# Side-chain replacements in a minibinder against a Clp ATPase C-terminal domain

The target is a Clp ATPase C-terminal domain-containing protein from Parcubacteria group bacterium CG23_combo_of_CG06-09_8_20_14_all_35_6.

Target sequence: MNRIDEIIIFNYLGKSEIKKIVNLELEKVVLRLKAKRINIRFTDKVKDFLAEKGFDPNLGARPLKRVIQQLILDPLALKIVTGEIKTSLPVLIDEDSGKIIFSLSEMKASKLREKVSTSSQ

Starting 88-residue minibinder: GPEVEEVIDRFYDVFEERYGDKNDKVVKKVRKVLEALRKKREIFADMTGEEVADYVREKIQDLFLFDEDVDKEEVEEILDDFFEAAVQ

The two are predicted to dock like this:
């Protein structure tokens, strides 16, 4: 067993474990905001982005809550409280070219959901 | 009206008088909300002064729904102190 094999095993386990932690942390956020009638959703791109940004070889997943707070929650919260984002519709949180973007989810999302739900495992 | 728009300026001025020297996380976030609301004062166009005060307090509290590490009692103590001074 050489160092390359150890590095590959570490990266595989670390990324898979971090993504599970990302999902758990995002579920907590979704529930908290739903209690205030704010419905948010995260794309897979955002989940992958957070897994990458929230992982540190030396600290593990410790930066994840801070990354979620700084890159997503703080900008979202400010935009909501100042009225830049209206929450009468669900808010879709996405990633594009390394940046977090926020948009209102509309009827088109249910159209795409039809294809995704048939393969949801 | 124009008196309502001045209410947000008074809230900002009172907050900076009491907390302007402080840089802890709670103070920084409250300052950001107040600054943003001052720039978007058209939000208040159809509100009374009492409605502005209630709105601003609620928006500050809502901001901290997004931050689970903040002591909510500390936030409420700051808001009580600040709004008591600002509203008179």
């Amino acid at each position: 067993m050489n160092r390359i094999d150890e590095i590959i095993i570490f990266n595989y386990l670390g990324k898979s474990e971090i993504k599970k932690i990302v999902n758990l942390e995002l579920e907590k956020v979704v529930l908290r905001l739903k209690a205030k009638r704010i419905n948010i959703r995260f794309t897979d791109k955002v989940k992958d982005f957070l897994a990458e940004k929230g992982f540190d070889p030396n600290l593990g997943a410790r930066p994840l809550k801070r990354v979620i707070q700084q890159l997503i929650l703080d900008p979202l919260a400010l935009k909501i409280v100042t009225g830049e984002i209206k929450t009468s519709l669900p808010v879709l949180i996405d990633e594009d070219s390394g940046k977090i973007i926020f948009s209102l989810s509309e009827m088109k999302a249910s159209k795409l959901r039809e294809k995704v739900s048939t393969s949801s495992q | 009206g124009p008196e309502v728009e001045e209410v947000i300026d008074r809230f900002y001025d009172v907050f900076e008088e009491r907390y302007g020297d402080k840089n802890d996380k709670v103070v920084k976030k409250v300052r950001k909300v107040l600054e943003a609301l001052r720039k978007k004062r058209e939000i208040f166009a159809d509100m009374t002064g009492e409605e502005v005060a209630d709105y601003v307090r609620e928006k500050i509290q809502d901001l901290f729904l997004f931050d689970e590490d903040v002591d909510k009692e500390e936030v409420e103590e700051i808001l009580d102190d600040f709004f008591e001074a600002a509203v008179q």

The site is largely helical. The target's L33, L73, L76, A77, I80 and V81 offer nonpolar surface, accompanied by polar R32, K36, Q69, D74 and T82. The binder meets it mainly with helices 2 and 4 and an adjoining loop.

All structures and changes in binding here are computed, not measured. Each trial modifies the incumbent, the best design so far, and replacements always name binder residues.

## Trial 1: K40->Y

If K40->Y were made, would you expect a stronger or weaker binder?

Result: Much weaker, by prediction. The loop lysine only grazes the target's T82 and E84. With tyrosine the complex cannot be modelled reliably, and such light contacts do not explain why.

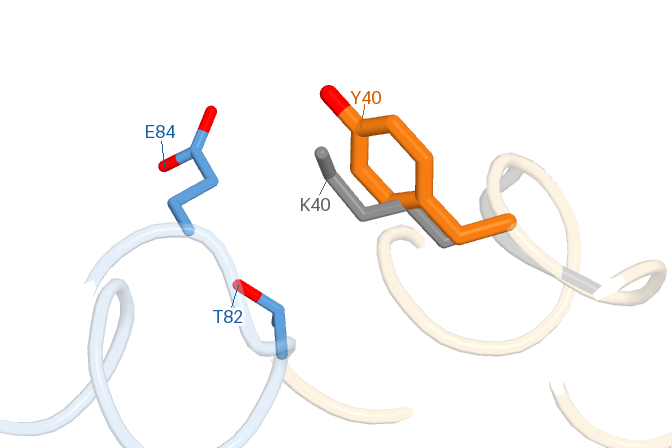
K40->Y near target T82 and E84, overlaid on the earlier pose, with the old side chain gray, the new orange and target residues blue. Dashes in these pictures mark polar contacts in a single prediction; only those that persist from model to model count as bonds in the text.

## Trial 2: K32->Y

Would K32->Y help or hurt the interaction?

Result: It is predicted to hurt badly. This helix 2 lysine brushes the target's L78, while the variant has no dependable placement. A rigid ring may not fit where a flexible chain does.

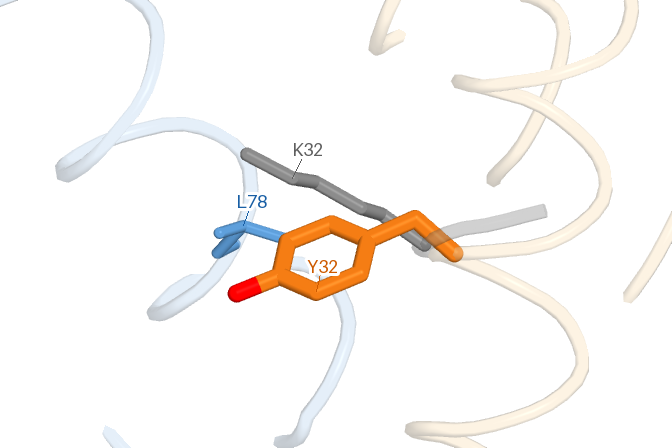
K32->Y beside target L78.

## Trial 3: V33->I

Is the V33->I variant a stronger binder than the incumbent?

Result: No, it is predicted to be weaker. The helix 2 valine lightly touches the target's L78 and V81. Isoleucine leaves the docking uncertain, perhaps because there is little room for another carbon.

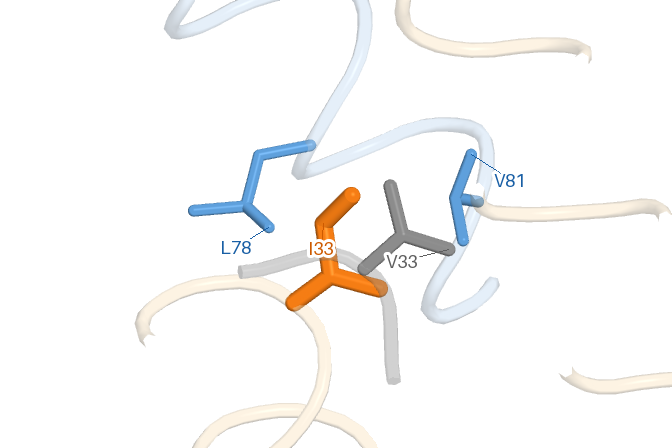
V33->I beside target L78 and V81.

## Trial 4: K32->R/A36->N/L63->N/E68->L

Would these replacements together make a stronger or weaker binder?

Result: Far weaker in the model, with no reliable arrangement. Polar asparagines replace A36, against the target's T82, and L63, against its A77 and V81. Leucine cannot keep E68's salt bridge to target R32. No single cause is isolated.

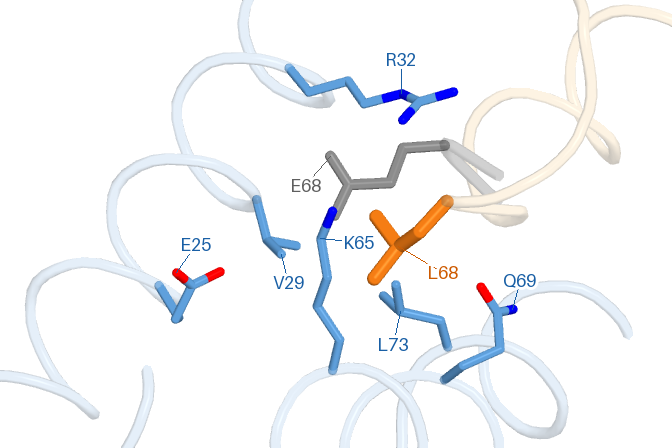
E68->L among target E25, V29, R32, K65, Q69 and L73.

## Trial 5: L65->S

Would L65->S help or hurt?

Result: It helps greatly, by prediction, and becomes the incumbent. On helix 4, leucine rests against the target's K36, whereas serine hydrogen-bonds to it. The binder's F66 also gains contact with that lysine while leaving target L76. A small polar partner seems to suit this charged edge.

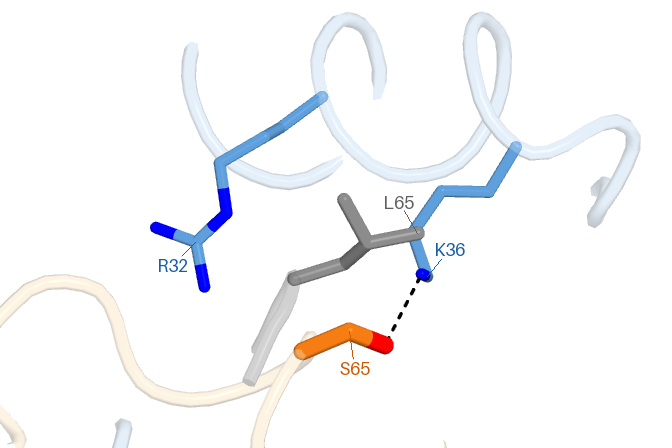
L65->S near target R32 and K36.

## Trial 6: K32->Y/S65->D/F66->P/D67->N

Does this variant bind more strongly than the incumbent?

Result: No, it is computed to be much weaker, and its position is unresolved. Proline removes the F66 ring from the target's L33, K36, I38, A77 and I80, and lacks a backbone NH for hydrogen bonding. However, K32->Y is already damaging alone, so proline's share is unknown.

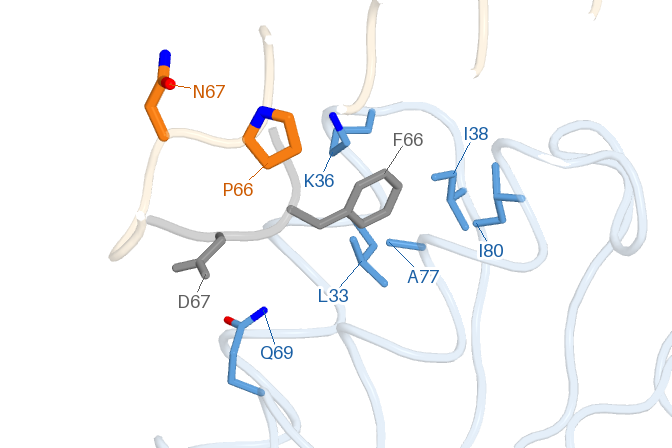
F66->P and D67->N overlaid on the earlier pose, near target L33, K36, I38, Q69, A77 and I80.

## Trial 7: D62->F

With D62->F, would you expect stronger or weaker binding?

Result: Stronger, the model says, and F62 is carried forward. The helix 4 aspartate hardly reaches the target's K36 and V81. Phenylalanine lies against its I80 and V81, and the binder's F66 gains target L73 and L76. Covering nonpolar surface plausibly outweighs the loss of binder A36's contact with T82 and binder L63's with V81.

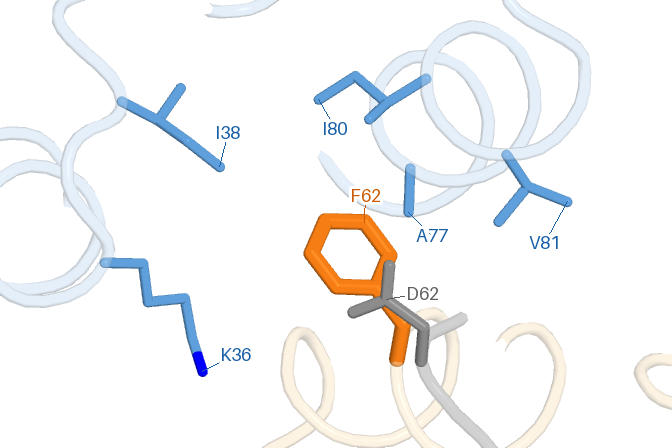
D62->F among target K36, I38, A77, I80 and V81.

## Trial 8: F62->I

Does F62->I help or hurt the interaction?

Result: It is expected to hurt. Isoleucine keeps the target's V81 but loses I80, and the binder's S65 and F66 both let go of target K36. Being nonpolar appears insufficient without the ring's reach.

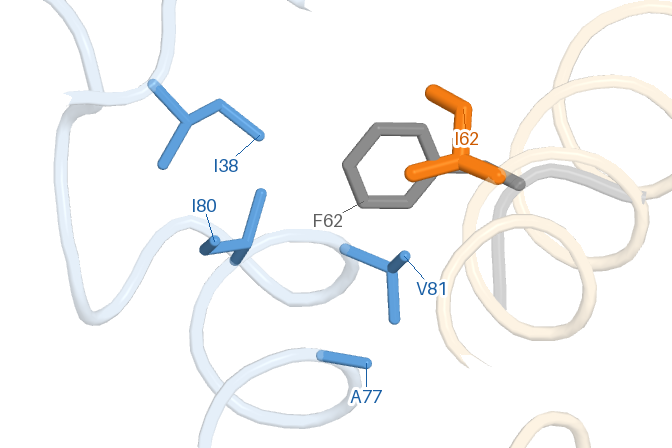
F62->I near target I38, A77, I80 and V81.

## Trial 9: L37->M/Y55->F/F62->Q/E68->V

Is this combination stronger than the incumbent?

Result: No, predicted binding is weaker. Q62 misses the target's I80, and V68 touches target R32 without the salt bridge. Either loss could matter, while positions 37 and 55 make marginal contact at most. New contacts from the binder's K32, A36 and L63 evidently do not compensate.

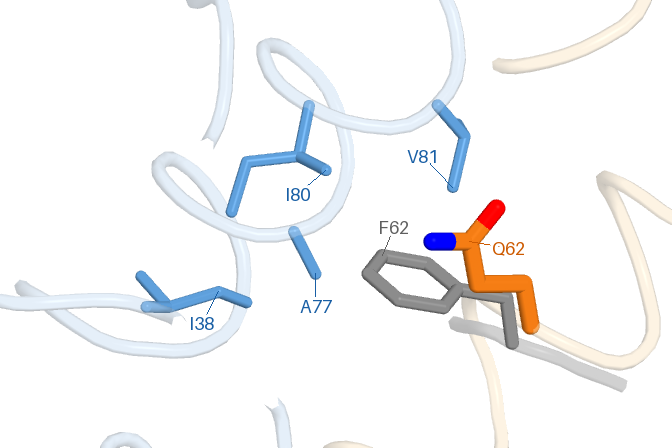
F62->Q near target I38, A77, I80 and V81.

## Trial 10: F62->Y

Would F62->Y give a stronger or weaker binder?

Result: Neither; the prediction is comparable, and F62 stays. Tyrosine still covers the target's I80 and V81, supporting a preference for an aromatic ring. The binder's F66 loses target L73 and L76 at little apparent cost.

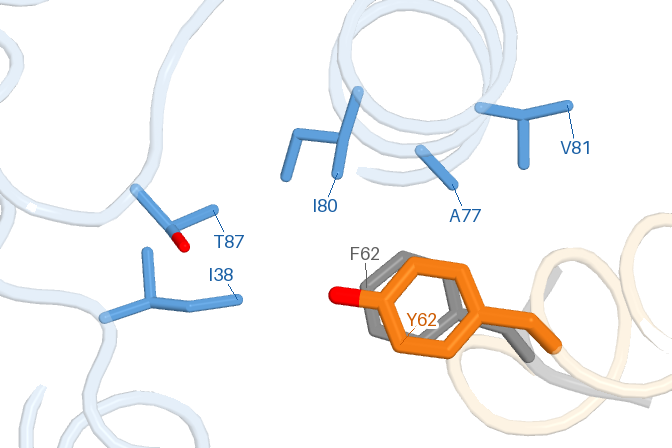
F62->Y among target I38, A77, I80, V81 and T87.

## Trial 11: K25->R

Would K25->R help or hurt?

Result: Neither, really, in the model. The helix 2 lysine has no lasting target contact, and arginine keeps the charge while only skimming the target's Q69. K25 stays.

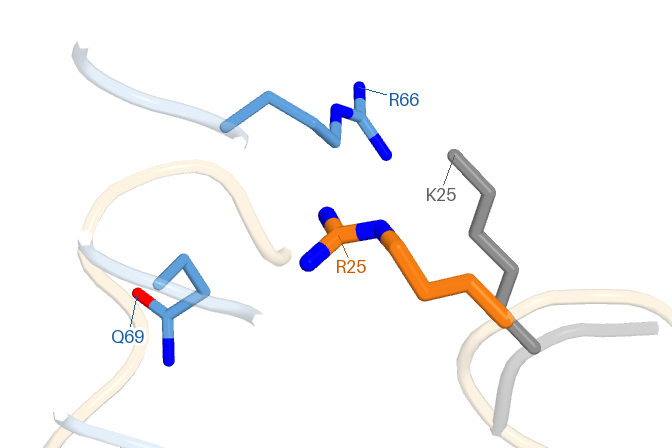
K25->R near target R66 and Q69.

## Trial 12: K32->M/F62->Y/F66->P/E68->V

Is this variant a stronger binder than the incumbent?

Result: No, it is predicted to be far weaker, with no trustworthy docking. F62->Y is tolerated alone, which points to the other replacements. Losing the deeply engaged F66 ring is a likely cause, but E68's salt bridge to target R32 goes too.

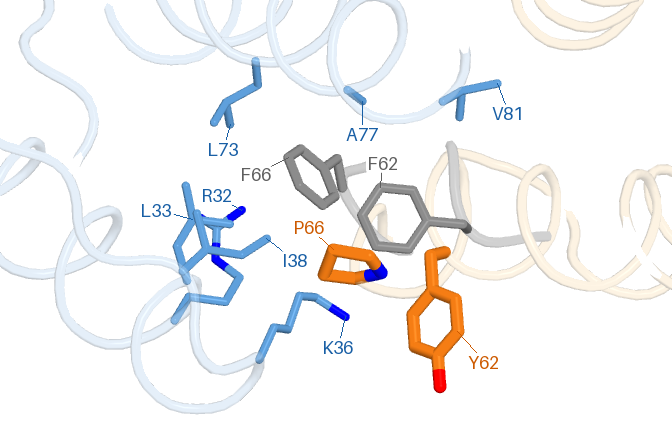
F66->P and F62->Y overlaid on the earlier pose, near target R32, L33, K36, I38, L73, A77 and V81.

## Trial 13: K59->L

If K59->L were made, would binding be stronger or weaker?

Result: Much weaker, as computed. Both side chains reach from helix 4 to the target's V81, and the only contact lost is between binder K40 and target T82. That hardly explains so large a drop.

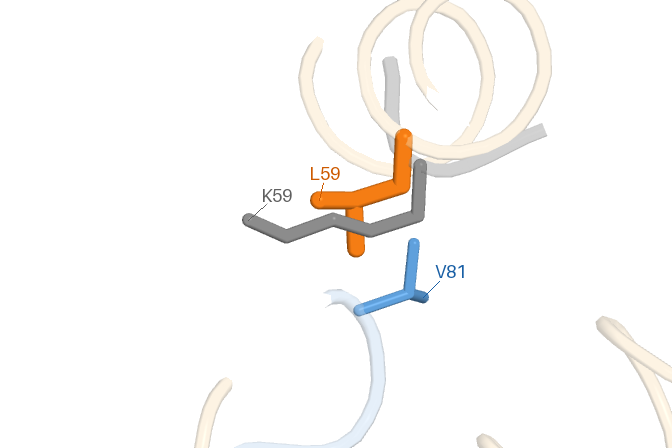
K59->L beside target V81.

## Trial 14: K29->R/A36->S/K40->Y/Y55->R

Would these replacements help or hurt the interaction?

Result: They are predicted to hurt severely, leaving the binding mode uncertain. Arginine could in principle keep K29's salt bridge to target D74, and serine adds polarity beside target L78. Neither can be judged, since K40->Y is harmful by itself.

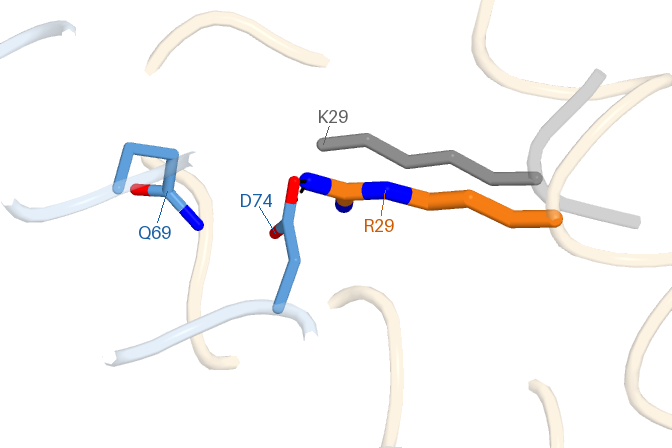
K29->R near target Q69 and D74.

## Trial 15: A36->D/F62->Y/S65->A/D67->N

Does this combination bind more strongly than the incumbent?

Result: No, the model rates it much weaker and cannot place it with confidence. Aspartate brings charge to a position facing the target's L78, and alanine lacks the S65 hydroxyl for bonding to target K36. Either could outweigh any relief from removing D67's charge near target D74.

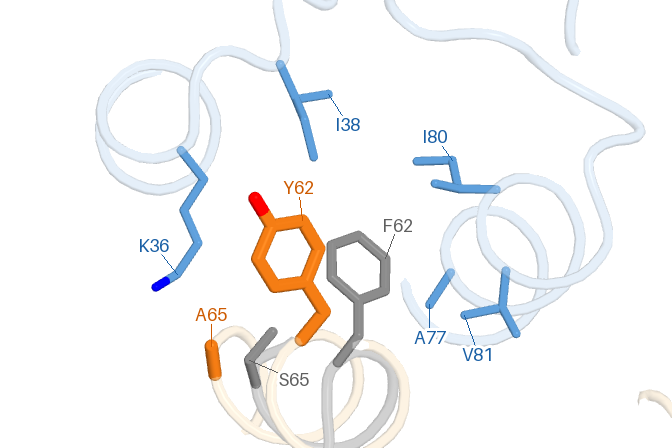
F62->Y and S65->A near target K36, I38, A77, I80 and V81.

## Trial 16: K32->M/K40->N/Y55->F/F64->A

Would these replacements make a stronger or weaker binder?

Result: Stronger, by prediction, and all are carried forward. Where lysine brushes the target's L78, M32 settles against both L78 and D74, as a flexible, uncharged chain can. N40 keeps target T82, F55 still grazes target V81, and position 64 remains out of contact.

The binder's I43 gains target T82 and its F62 gains A77, while its F66 loses I80. Methionine is a plausible contributor, but no replacement can be credited alone.

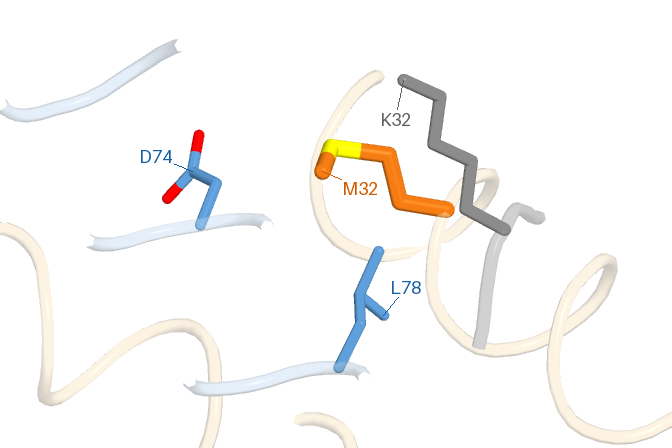
K32->M beside target D74 and L78.

## Trial 17: L63->A

Would L63->A help or hurt?

Result: Neither, by prediction, so L63 stays. The helix 4 leucine contacts the target's A77 and L78, while alanine scarcely reaches A77. The binder's F62 also loses A77, but its A36 picks up L78 and its F66 regains I80, which may compensate.

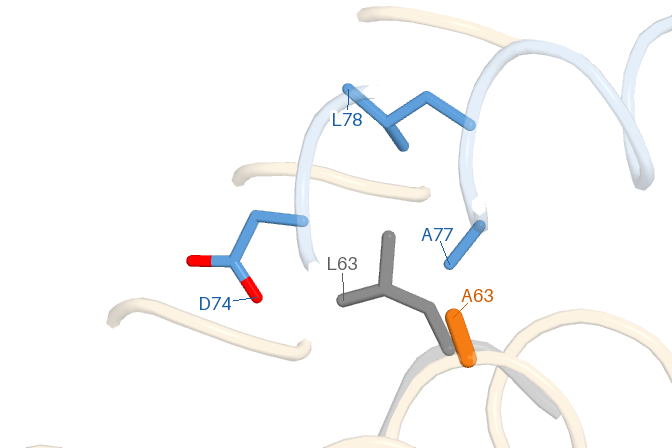
L63->A near target D74, A77 and L78.

## Trial 18: R18->K

Is the R18->K variant stronger than the incumbent?

Result: No, it is computed to be equivalent, and R18 stays. This helix 1 replacement preserves the charge, and neither side chain engages the target.

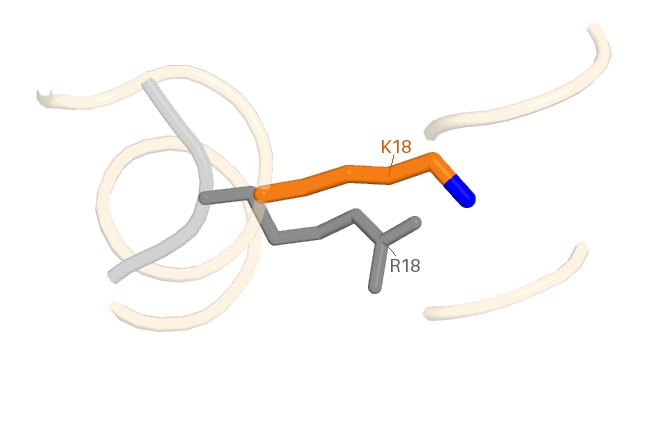
R18->K, with no target residue close enough to draw.

## Trial 19: F55->M

With F55->M, would you expect a stronger or weaker binder?

Result: Neither; predicted binding is comparable, and F55 stays. Methionine gives up the ring's faint touch from helix 4 on the target's V81, which apparently contributes little.

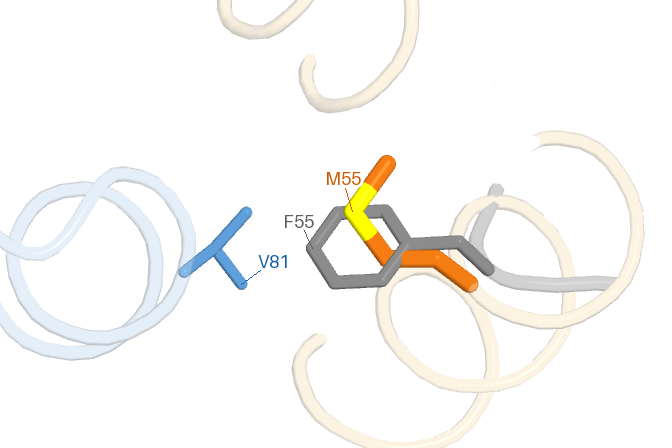
F55->M near target V81.

## The best design

The best design comes from trial 16 and carries K32->M/K40->N/Y55->F/D62->F/F64->A/L65->S. Its interface is modelled with confidence, and it is predicted to bind far better than the start.

Final sequence: GPEVEEVIDRFYDVFEERYGDKNDKVVKKVRMVLEALRKNREIFADMTGEEVADFVREKIQFLASFDEDVDKEEVEEILDDFFEAAVQ

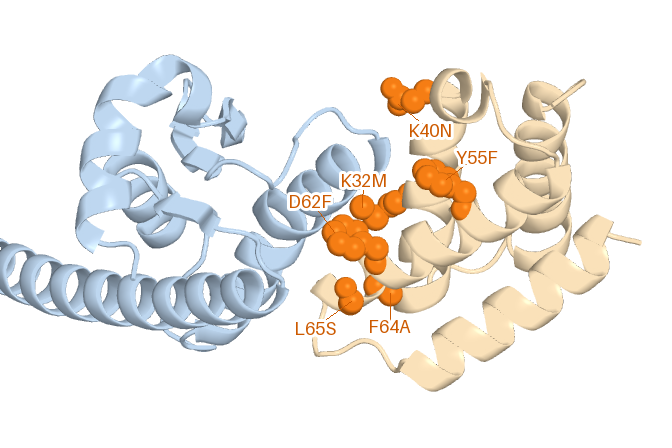
The final complex, with the target pale blue, the binder pale orange and side chains that differ from the start as orange spheres.

## What this target wants

The predictions favor aromatic rings on the nonpolar patch. Binder position 62 does best with phenylalanine or tyrosine over the target's I80 and V81. F66 spans the target's L33, K36, I38, L73, L76 and A77 and makes a backbone hydrogen bond to Q69, though it is never replaced alone.

At the edges, the favored design pairs binder S65 with target K36 through a hydrogen bond, and keeps salt bridges from binder K29 to target D74 and binder E68 to target R32. Its M32 lies on target L78, and its N40 and I43 on T82. Binder positions 18, 25, 55 and 63 tolerate the replacements tried singly.

The predictions disfavor tyrosine at binder positions 32 and 40, isoleucine at 33 and 62, leucine at 59 and 65, and aspartate at 62. Proline at 66 and loss of the charge at 68 are also suspect, though seen only in combinations.